# Nanobody replacements against a molybdopterin synthase sulfur carrier subunit

The target was the molybdopterin synthase sulfur carrier subunit from Methanobacteriales.

Target sequence: MVNVKFLARFRDITGKRSVSIEHNGSISDLMNTLTEKYGNEFKDALFDKKGNLRDYMKIIVNGEDVESNGGLESNVENNDEVVIFQTIAGG

Starting nanobody, numbered sequentially: EVQLLESGGGEVQPGGSLRLSCAASGFTVSDYYMSWYRQAPGKQREWVSTIDYDGRIYYAESVKGRFTISRDNAKNTLYLQMSSLRAEDTAVYYCATRVLDPYSPPRVFIYYWGQGTLVTVKP

Predicted starting complex, target first:
């Protein structure tokens, strides 16, 4: 199970503070699973039209920014904590 | 149409080097996430390395310090320079790109894959 926490705007989009997801694959695959569950508004908030993560959006895996570590194609392991939020820079 | 064609695989002794190439057509490699994956016999496909549209580079821990991903935007080609090769690096290596399908509900990431190139590191 992967534990996903939603902050601010993403609580509004998902209607939840957190969810536990049965997941086997990369962070990109997890985003597909979440989009299937919560709709295109979820994906569109995080990613631009080419599928690139928006500069002001953050995905944190076990306390580390994914873009400073393994990137979106690195795997999510069982019991990992994933936090999704928008930075304060506003938008 | 999107096509990816890998080349450069072969047999090599432990400690040796190979350079893999992935010629891309139907899209511009510098606009997208470009990745290498590998699959050893009987194992799941494993992510190896990525270069993103901003030029950020990521490696799986198992290859960090030994493999170098790069691209040549003029040739629309992705490369993987492999060095200090080991028996566990034996696999079929695949080039891939990840795109967002804007028309399929839900809009999900989809991948285009090459056919793969075999790398064998002799015991």
């Amino acid at each position: 199970m992967v534990n996903v926490k939603f902050l601010a705007r993403f609580r509004d989009i998902t209607g939840k503070r957190s969810v536990s997801i049965e997941h086997n694959g990369s962070i990109s695959d997890l985003m597909n699973t979440l989009t299937e569950k919560y709709g295109n508004e979820f994906k569109d908030a995080l990613f631009d039209k080419k599928g690139n993560l928006r500069d002001y959006m953050k995905i944190i895996v076990n306390g580390e920014d994914v873009e400073s570590n393994g990137g979106l194609e690195s795997n999510v392991e069982n019991n990992d904590e994933v936090v999704i939020f928008q930075t304060i820079a506003g938008g | 149409e999107v096509q990816l064609l890998e080349s450069g695989g072969g047999e090599v002794q432990p400690g040796g080097s190979l350079r893999l190439s992935c010629a891309a057509s139907g899209f511009t490699v510098s606009d997208y996430y470009m990745s290498w994956y590998r699959q050893a016999p009987g194992k799941q496909r494993e992510w190896v390395s990525t270069i993103d549209y901003d030029g950020r580079i990521y490696y799986a821990e198992s290859v960090k310090g030994r493999f170098t991903i790069s691209r040549d935007n003029a040739k629309n080609t992705l490369y993987l320079q492999m060095s200090s090769l080991r028996a566990e690096d034996t696999a079929v290596y695949y080039c891939a790109t990840r795109v967002l399908d804007p028309y399929s509900p839900p809009r999900v990431f989809i991948y285009y894959w090459g056919q793969g190139t075999l790398v064998t590191v002799k015991p």

All structures and binding outcomes were computational predictions, and none was measured.

## Y33->H + V108->A

Binder Y33 in CDR1 lay against target L72, and V108 in CDR3 against target N32. In simulations of the complex, the Y33->H + V108->A variant was predicted to bind far more favorably than the starting nanobody and became the working design. H33 hydrogen-bonded to target E73, and the A108 backbone to target N32. These bonds may have outweighed a lost salt bridge from binder R107 to target D44, although neither replacement was tested alone.

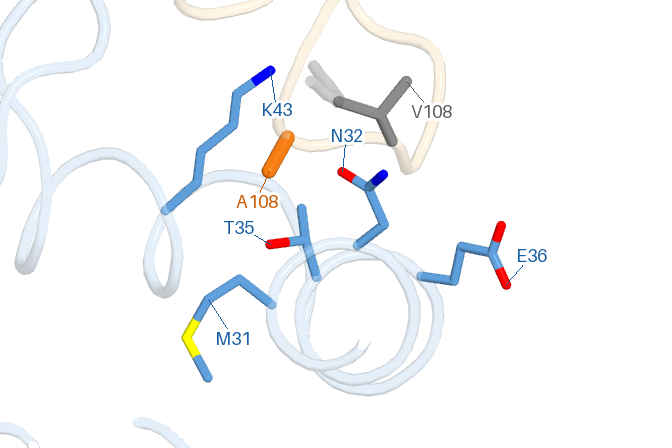
V108->A near target N32 and K43, with the old side chain gray, the new one orange and target residues blue. The close-ups each come from a single predicted structure, whose polar contacts are dashed; some don't hold up in repeat predictions, and the text doesn't count them.

## D31->L + S104->W + F109->M

Binder D31 formed a salt bridge with target K50, S104 grazed target N40, and F109 rested on target S28, F47 and G51. When D31->L + S104->W + F109->M was introduced, predicted binding declined sharply, and the working design was retained. No reliable pose emerged, leaving the lost charge, lost ring and added bulk as possible causes.

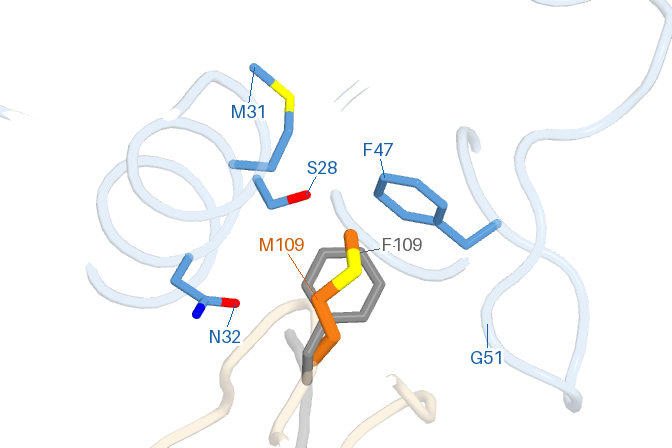
F109->M near target S28, F47 and G51.

## H33->F + Y58->G + Y103->H

Binder H33 bonded to target E73, Y58 in CDR2 covered target E67 and N69 through G71, and Y103 skimmed target N40 and K43. Benchmarked against the working design, H33->F + Y58->G + Y103->H ranked far lower for predicted binding and was dropped. The complex could not be modelled confidently. Phenylalanine lacks histidine's hydrogen-bonding groups and glycine has no side chain, so either loss may have contributed.

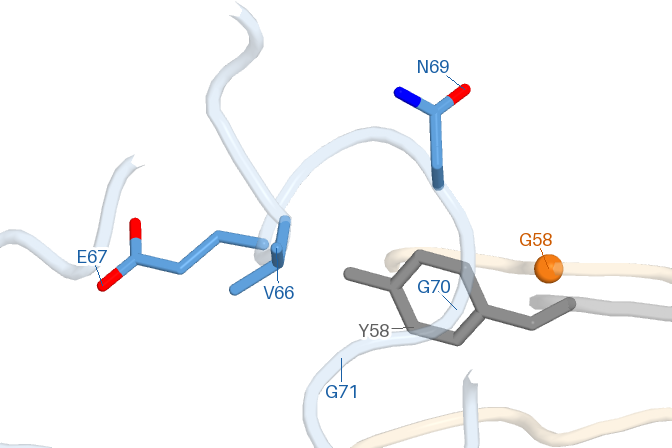
Y58->G near target E67, G70 and G71.

## Y58->H + R107->Q

Binder Y58 hydrogen-bonded to the backbone of target E67, while R107 used its own backbone to bond to target K43. The Y58->H + R107->Q variant was predicted to bind less favorably than the working design and was set aside. Both bonds survived, and H58 added one to target G70. However, the smaller ring no longer covered target N69, and binder R98 lost its bond to target S28, which might explain the decline.

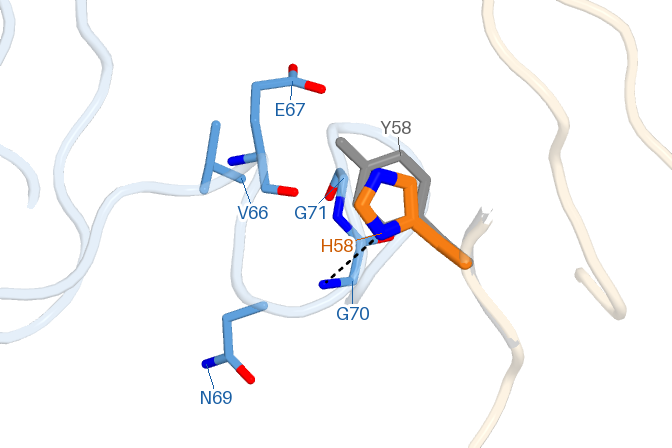
Y58->H near target E67, N69 and G70.

## D52->N + P102->D

Neither binder D52 in CDR2 nor P102 in CDR3 touched the target consistently. With D52->N + P102->D introduced, predicted binding improved, and both replacements were carried forward. Binder N52 lightly touched target N52 and E67, while D102 just reached target K43 and K49. Removing a negative charge near a glutamate and adding one near lysines plausibly improved the electrostatic match.

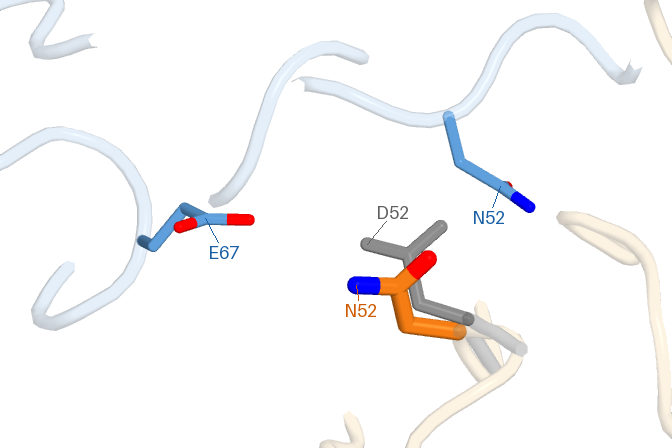
Binder D52->N near target N52 and E67.

## Y32->V + D102->L + P106->L

Binder Y32 in CDR1 leaned on target K50, D102 bordered target K43 and K49, and P106 brushed target N32, T35 and E36. Against the working design, Y32->V + D102->L + P106->L ranked far lower for computed binding and was discarded. V32 scarcely reached target K50, L102 lay against target K49, and L106 remained peripheral. Reduced packing and the missing charge near the lysines may both have hurt.

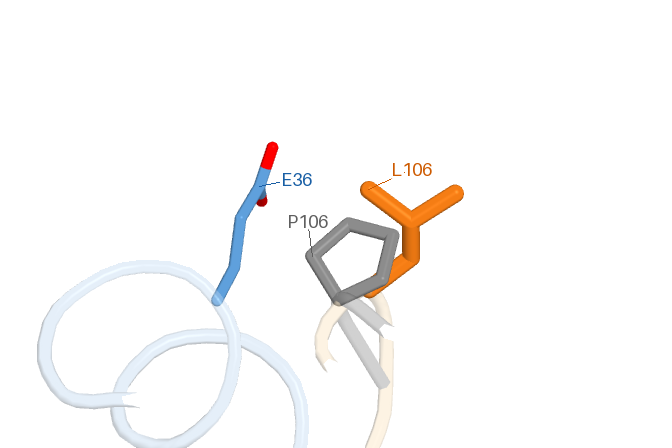
P106->L near target E36.

## A108->Q + Y111->H

In CDR3, binder A108 nestled against target N32, T35 and K43, and Y111 hydrogen-bonded to target E73. In simulations, the A108->Q + Y111->H variant was predicted to bind far less favorably than the working design and was not kept. H111 preserved its bond, but Q108 contacted only target N32, without the earlier backbone bond. A long polar side chain may have fitted poorly against this helical surface.

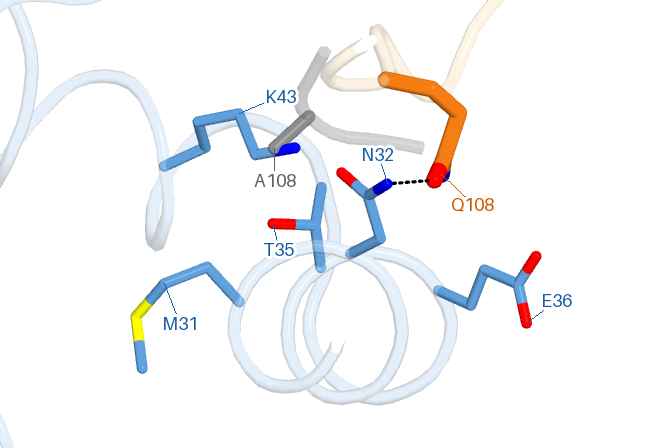
A108->Q near target N32, T35 and K43.

## P106->H + A108->V

Binder P106 made glancing contact around target E36, and the A108 backbone bonded to target N32. When P106->H + A108->V was introduced, predicted binding held about steady, so the working design stayed unchanged. H106 bonded to target E36, while V108 kept the backbone bond and reached target M31 and F47. These gains were perhaps offset by reduced contact of binder H33 and Y37 with target E73.

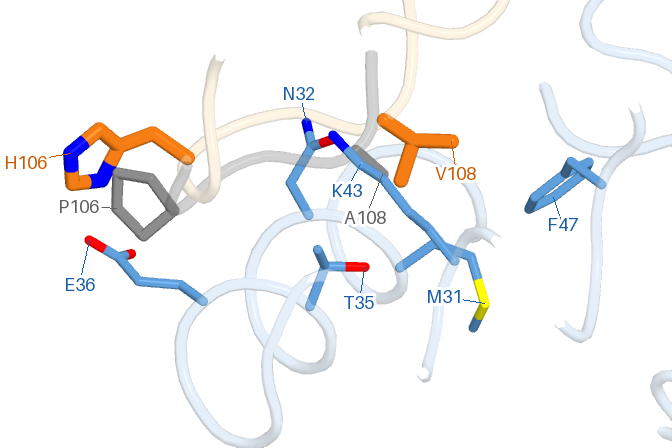
P106->H + A108->V near target M31, N32, E36 and F47.

## D31->L + R98->K

Binder D31 paired with target K50. R98 in CDR3 formed a salt bridge with target E73 and hydrogen bonds to target S28 and the G51 backbone. Compared with the working design, D31->L + R98->K ranked far lower for predicted binding and was rejected. K98 still engaged target E73 and S28 but missed G51, and L31 could form no salt bridge. Either loss could have mattered, since lysine preserves arginine's charge without its spread of hydrogen-bond donors.

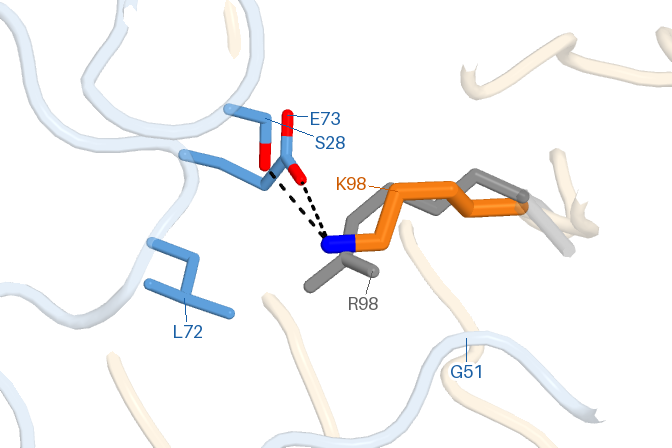
R98->K near target S28, G51 and E73.

## Y53->S + L100->F

Binder Y53 in CDR2 touched target N52 and bonded to target D55, while L100 in CDR3 lay across target K43 and F47 through K49. The Y53->S + L100->F variant was predicted to bind more favorably and became the working design. S53 hydrogen-bonded to target N52, and F100 spanned target K43, F47, K49 and G51. The small polar group and broad ring may together have suited this loop, even though binder D31 lost its salt bridge.

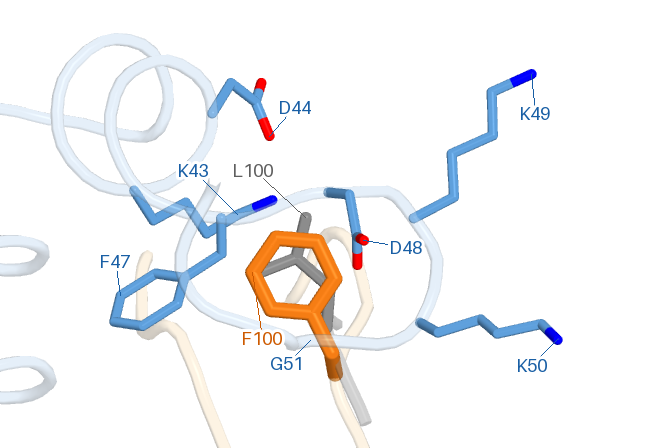
L100->F near target K43, F47, K49 and G51.

## P106->G + F109->Y

Binder P106 now rested on target T35 and G39, and F109 on target S28, F47, G51 and L72. On introducing P106->G + F109->Y, computed binding fell steeply, and neither replacement was retained. G106 bonded to target E36 and N40, and Y109 to the target G51 backbone. Greater loop flexibility, a partly buried hydroxyl or the lost salt bridge from binder D102 to target K43 may have outweighed those bonds.

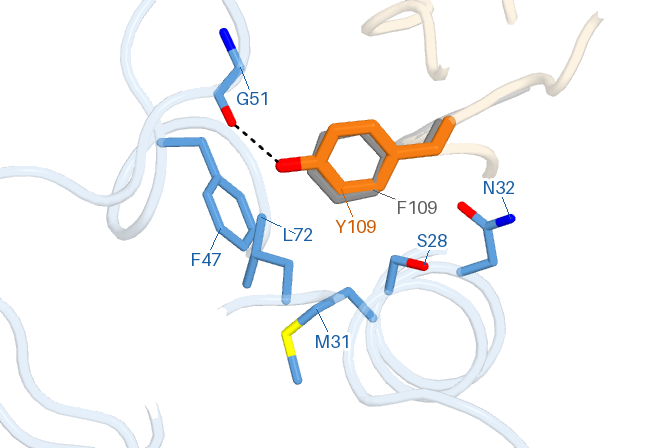
F109->Y near target F47, G51 and L72.

## D102->Y + R107->N

Binder D102 formed a salt bridge with target K43, close to the like-charged D44, and R107 lay against target N32. Benchmarked against the working design, D102->Y + R107->N ranked far lower for modelled binding and was dropped. Y102 settled on target K49, while N107 hardly reached target N32. The new packing apparently could not compensate for the lost charge pair and shorter side chain at 107.

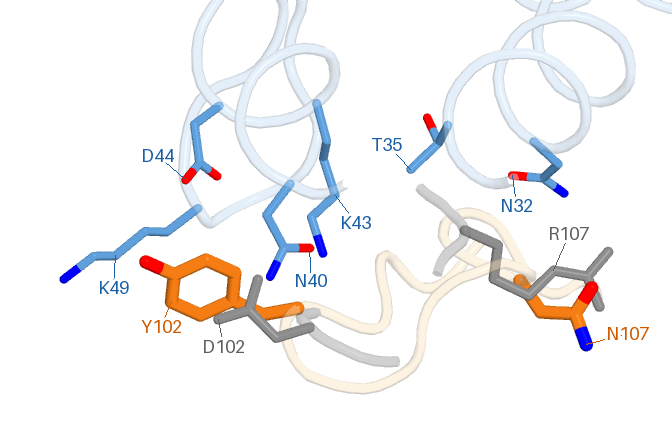
D102->Y + R107->N near target N32, K43 and K49.

## Y32->R + P106->H + I110->V

Binder Y32 and I110 had no persistent target contacts, whereas P106 touched target T35 and G39. In simulations, the Y32->R + P106->H + I110->V variant was predicted to bind more favorably and became the working design. R32 and V110 also lacked persistent contacts, and H106 only grazed target N32, T35 and E36, so direct contacts did not explain the gain. Elsewhere, binder R98 regained its bond to target G51, suggesting an indirect effect.

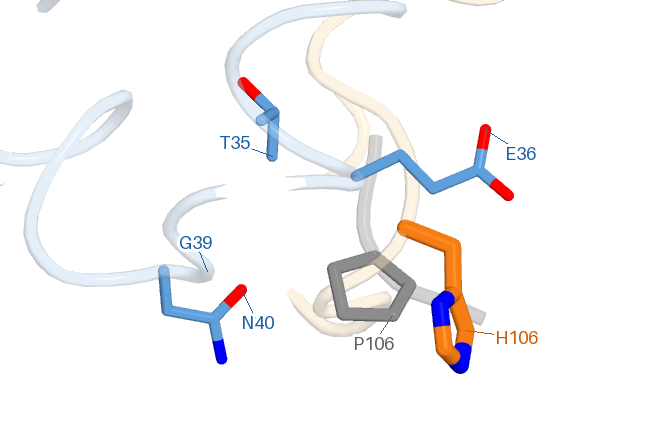
P106->H near target T35, E36 and G39.

## Y58->H + F100->E + D102->Y

Binder Y58 covered target E67, G70 and G71, F100 lay over target F47 and its neighbours, and D102 now paired with target K49. With Y58->H + F100->E + D102->Y introduced, predicted binding declined greatly, leaving the working design in place. H58 bonded to the backbone of target N69 instead of E67, and Y102 lost the charge pair. E100 formed a salt bridge with target K43 but left F47 and approached the acidic D44, probably a poor exchange.

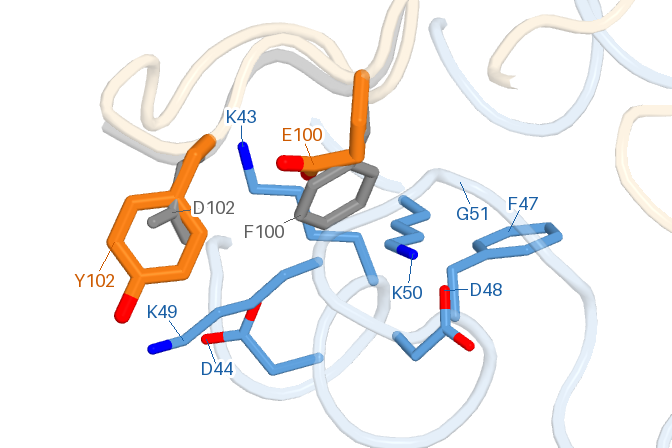
F100->E + D102->Y near target K43, D44, F47 and K49.

## H33->N + S53->Q + F109->Q

Binder H33 now bonded to the backbone of target K50 and G51, S53 bonded to target N52, and F109 sat among target M31, F47 and L72. Relative to the working design, H33->N + S53->Q + F109->Q ranked far lower for predicted binding and was discarded. The pose shifted, N33 and Q53 lacked those hydrogen bonds, and Q109 left the hydrophobic residues. Glutamine was probably too polar for that patch, although its effect was not isolated.

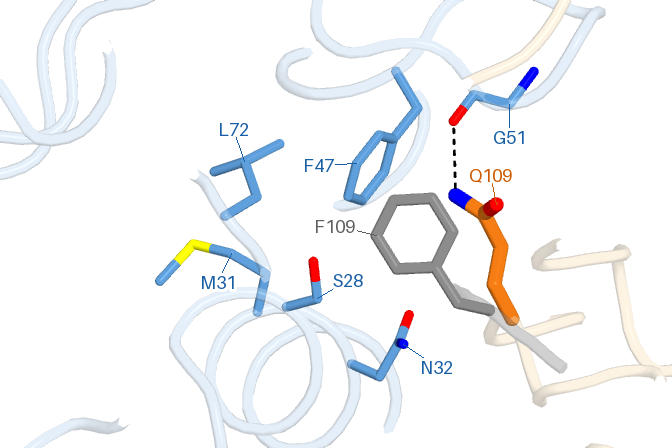
F109->Q near target M31, F47 and L72.

## H33->N + Y58->V + D102->P

Binder H33 engaged target K50 through N52, Y58 bonded to the target E67 backbone, and D102 paired with target K49. The H33->N + Y58->V + D102->P variant was predicted to bind far less favorably than the working design and was set aside. N33 made no lasting contact, V58 touched only target G70, and P102 merely skimmed target K43. The decline likely reflected these combined losses.

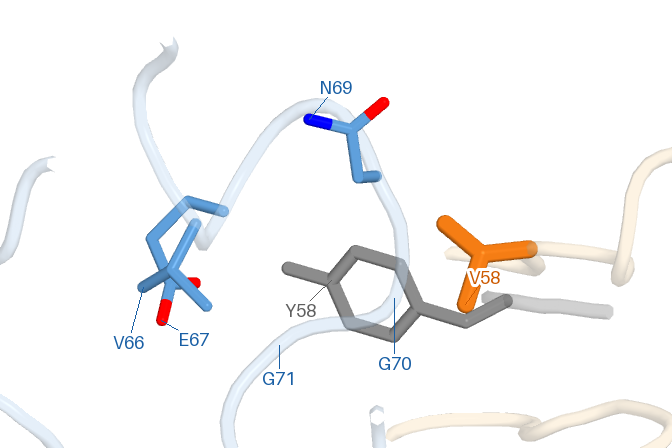
Y58->V near target E67, G70 and G71.

## S35->H + F100->S

Binder S35 in CDR1 just reached target E73, and F100 covered target K43, F47, K49 and G51. When S35->H + F100->S was introduced, predicted binding dropped sharply, and the working design was retained. No dependable pose was obtained. Serine may have offered too little packing surface, or histidine may have crowded the interface.

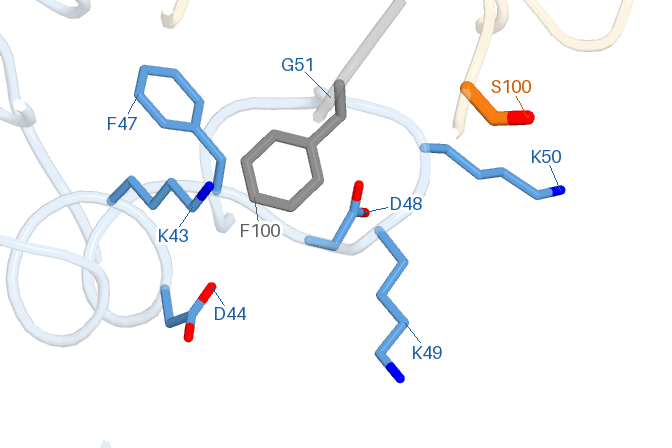
F100->S, laid onto the earlier design's pose, near target K43, F47 and K49.

## T50->A + R98->F

Binder T50 in CDR2 lightly touched target E73, while R98 formed a salt bridge with it and bonded to the target G51 backbone. Against the working design, T50->A + R98->F ranked far lower for computed binding and was not kept. Its placement was uncertain, but phenylalanine could supply neither of arginine's polar interactions, a plausible cause.

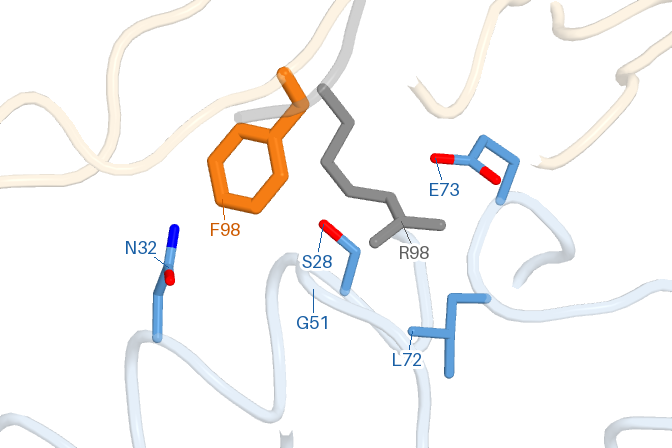
R98->F, laid onto the earlier design's pose, near target G51, L72 and E73.

## The final design and what the predictions favored

The best design carried Y32->R + Y33->H + D52->N + Y53->S + L100->F + P102->D + P106->H + V108->A + I110->V. It ranked far above the starting nanobody for predicted binding, with a confidently modelled interface.

Final sequence: EVQLLESGGGEVQPGGSLRLSCAASGFTVSDRHMSWYRQAPGKQREWVSTINSDGRIYYAESVKGRFTISRDNAKNTLYLQMSSLRAEDTAVYYCATRVFDDYSPHRAFVYYWGQGTLVTVKP

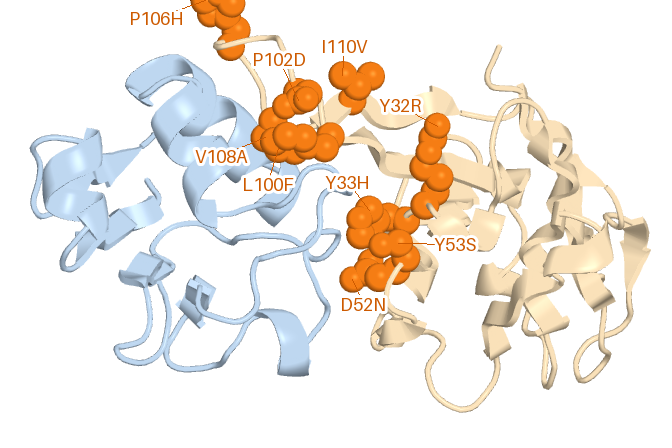
The final complex, with the target pale blue, the binder pale orange and side chains that differ from the start as orange spheres.

Because replacements always came in groups, preferences at single positions remained inferences. The predictions favored phenylalanine at binder positions 100 and 109, both against target F47 and G51, with F109 also reaching target M31 and L72. They favored arginine at 98, linking target E73 to the G51 backbone, and tyrosine at 58, lying along target E67, G70 and G71. Binder W47 and Y111 added contacts around target E73, and binder R56 paired with target E67.

Around this core, the favored binder residues were H33 and S53 for hydrogen bonds to the target K50 to N52 loop, neutral N52 near target E67, and acidic D102 near target K43 and K49. Position 108 appeared to suit a small nonpolar side chain, either alanine or valine.

The predictions argued against polar or smaller residues at binder 100 and 109, smaller ones at 58, glutamine at 108, and giving up H33, R98 or the charge at 102. Even conservative replacements such as R98->K and F109->Y appeared in much lower-ranked designs, and new hydrogen bonds did not by themselves ensure better predicted binding.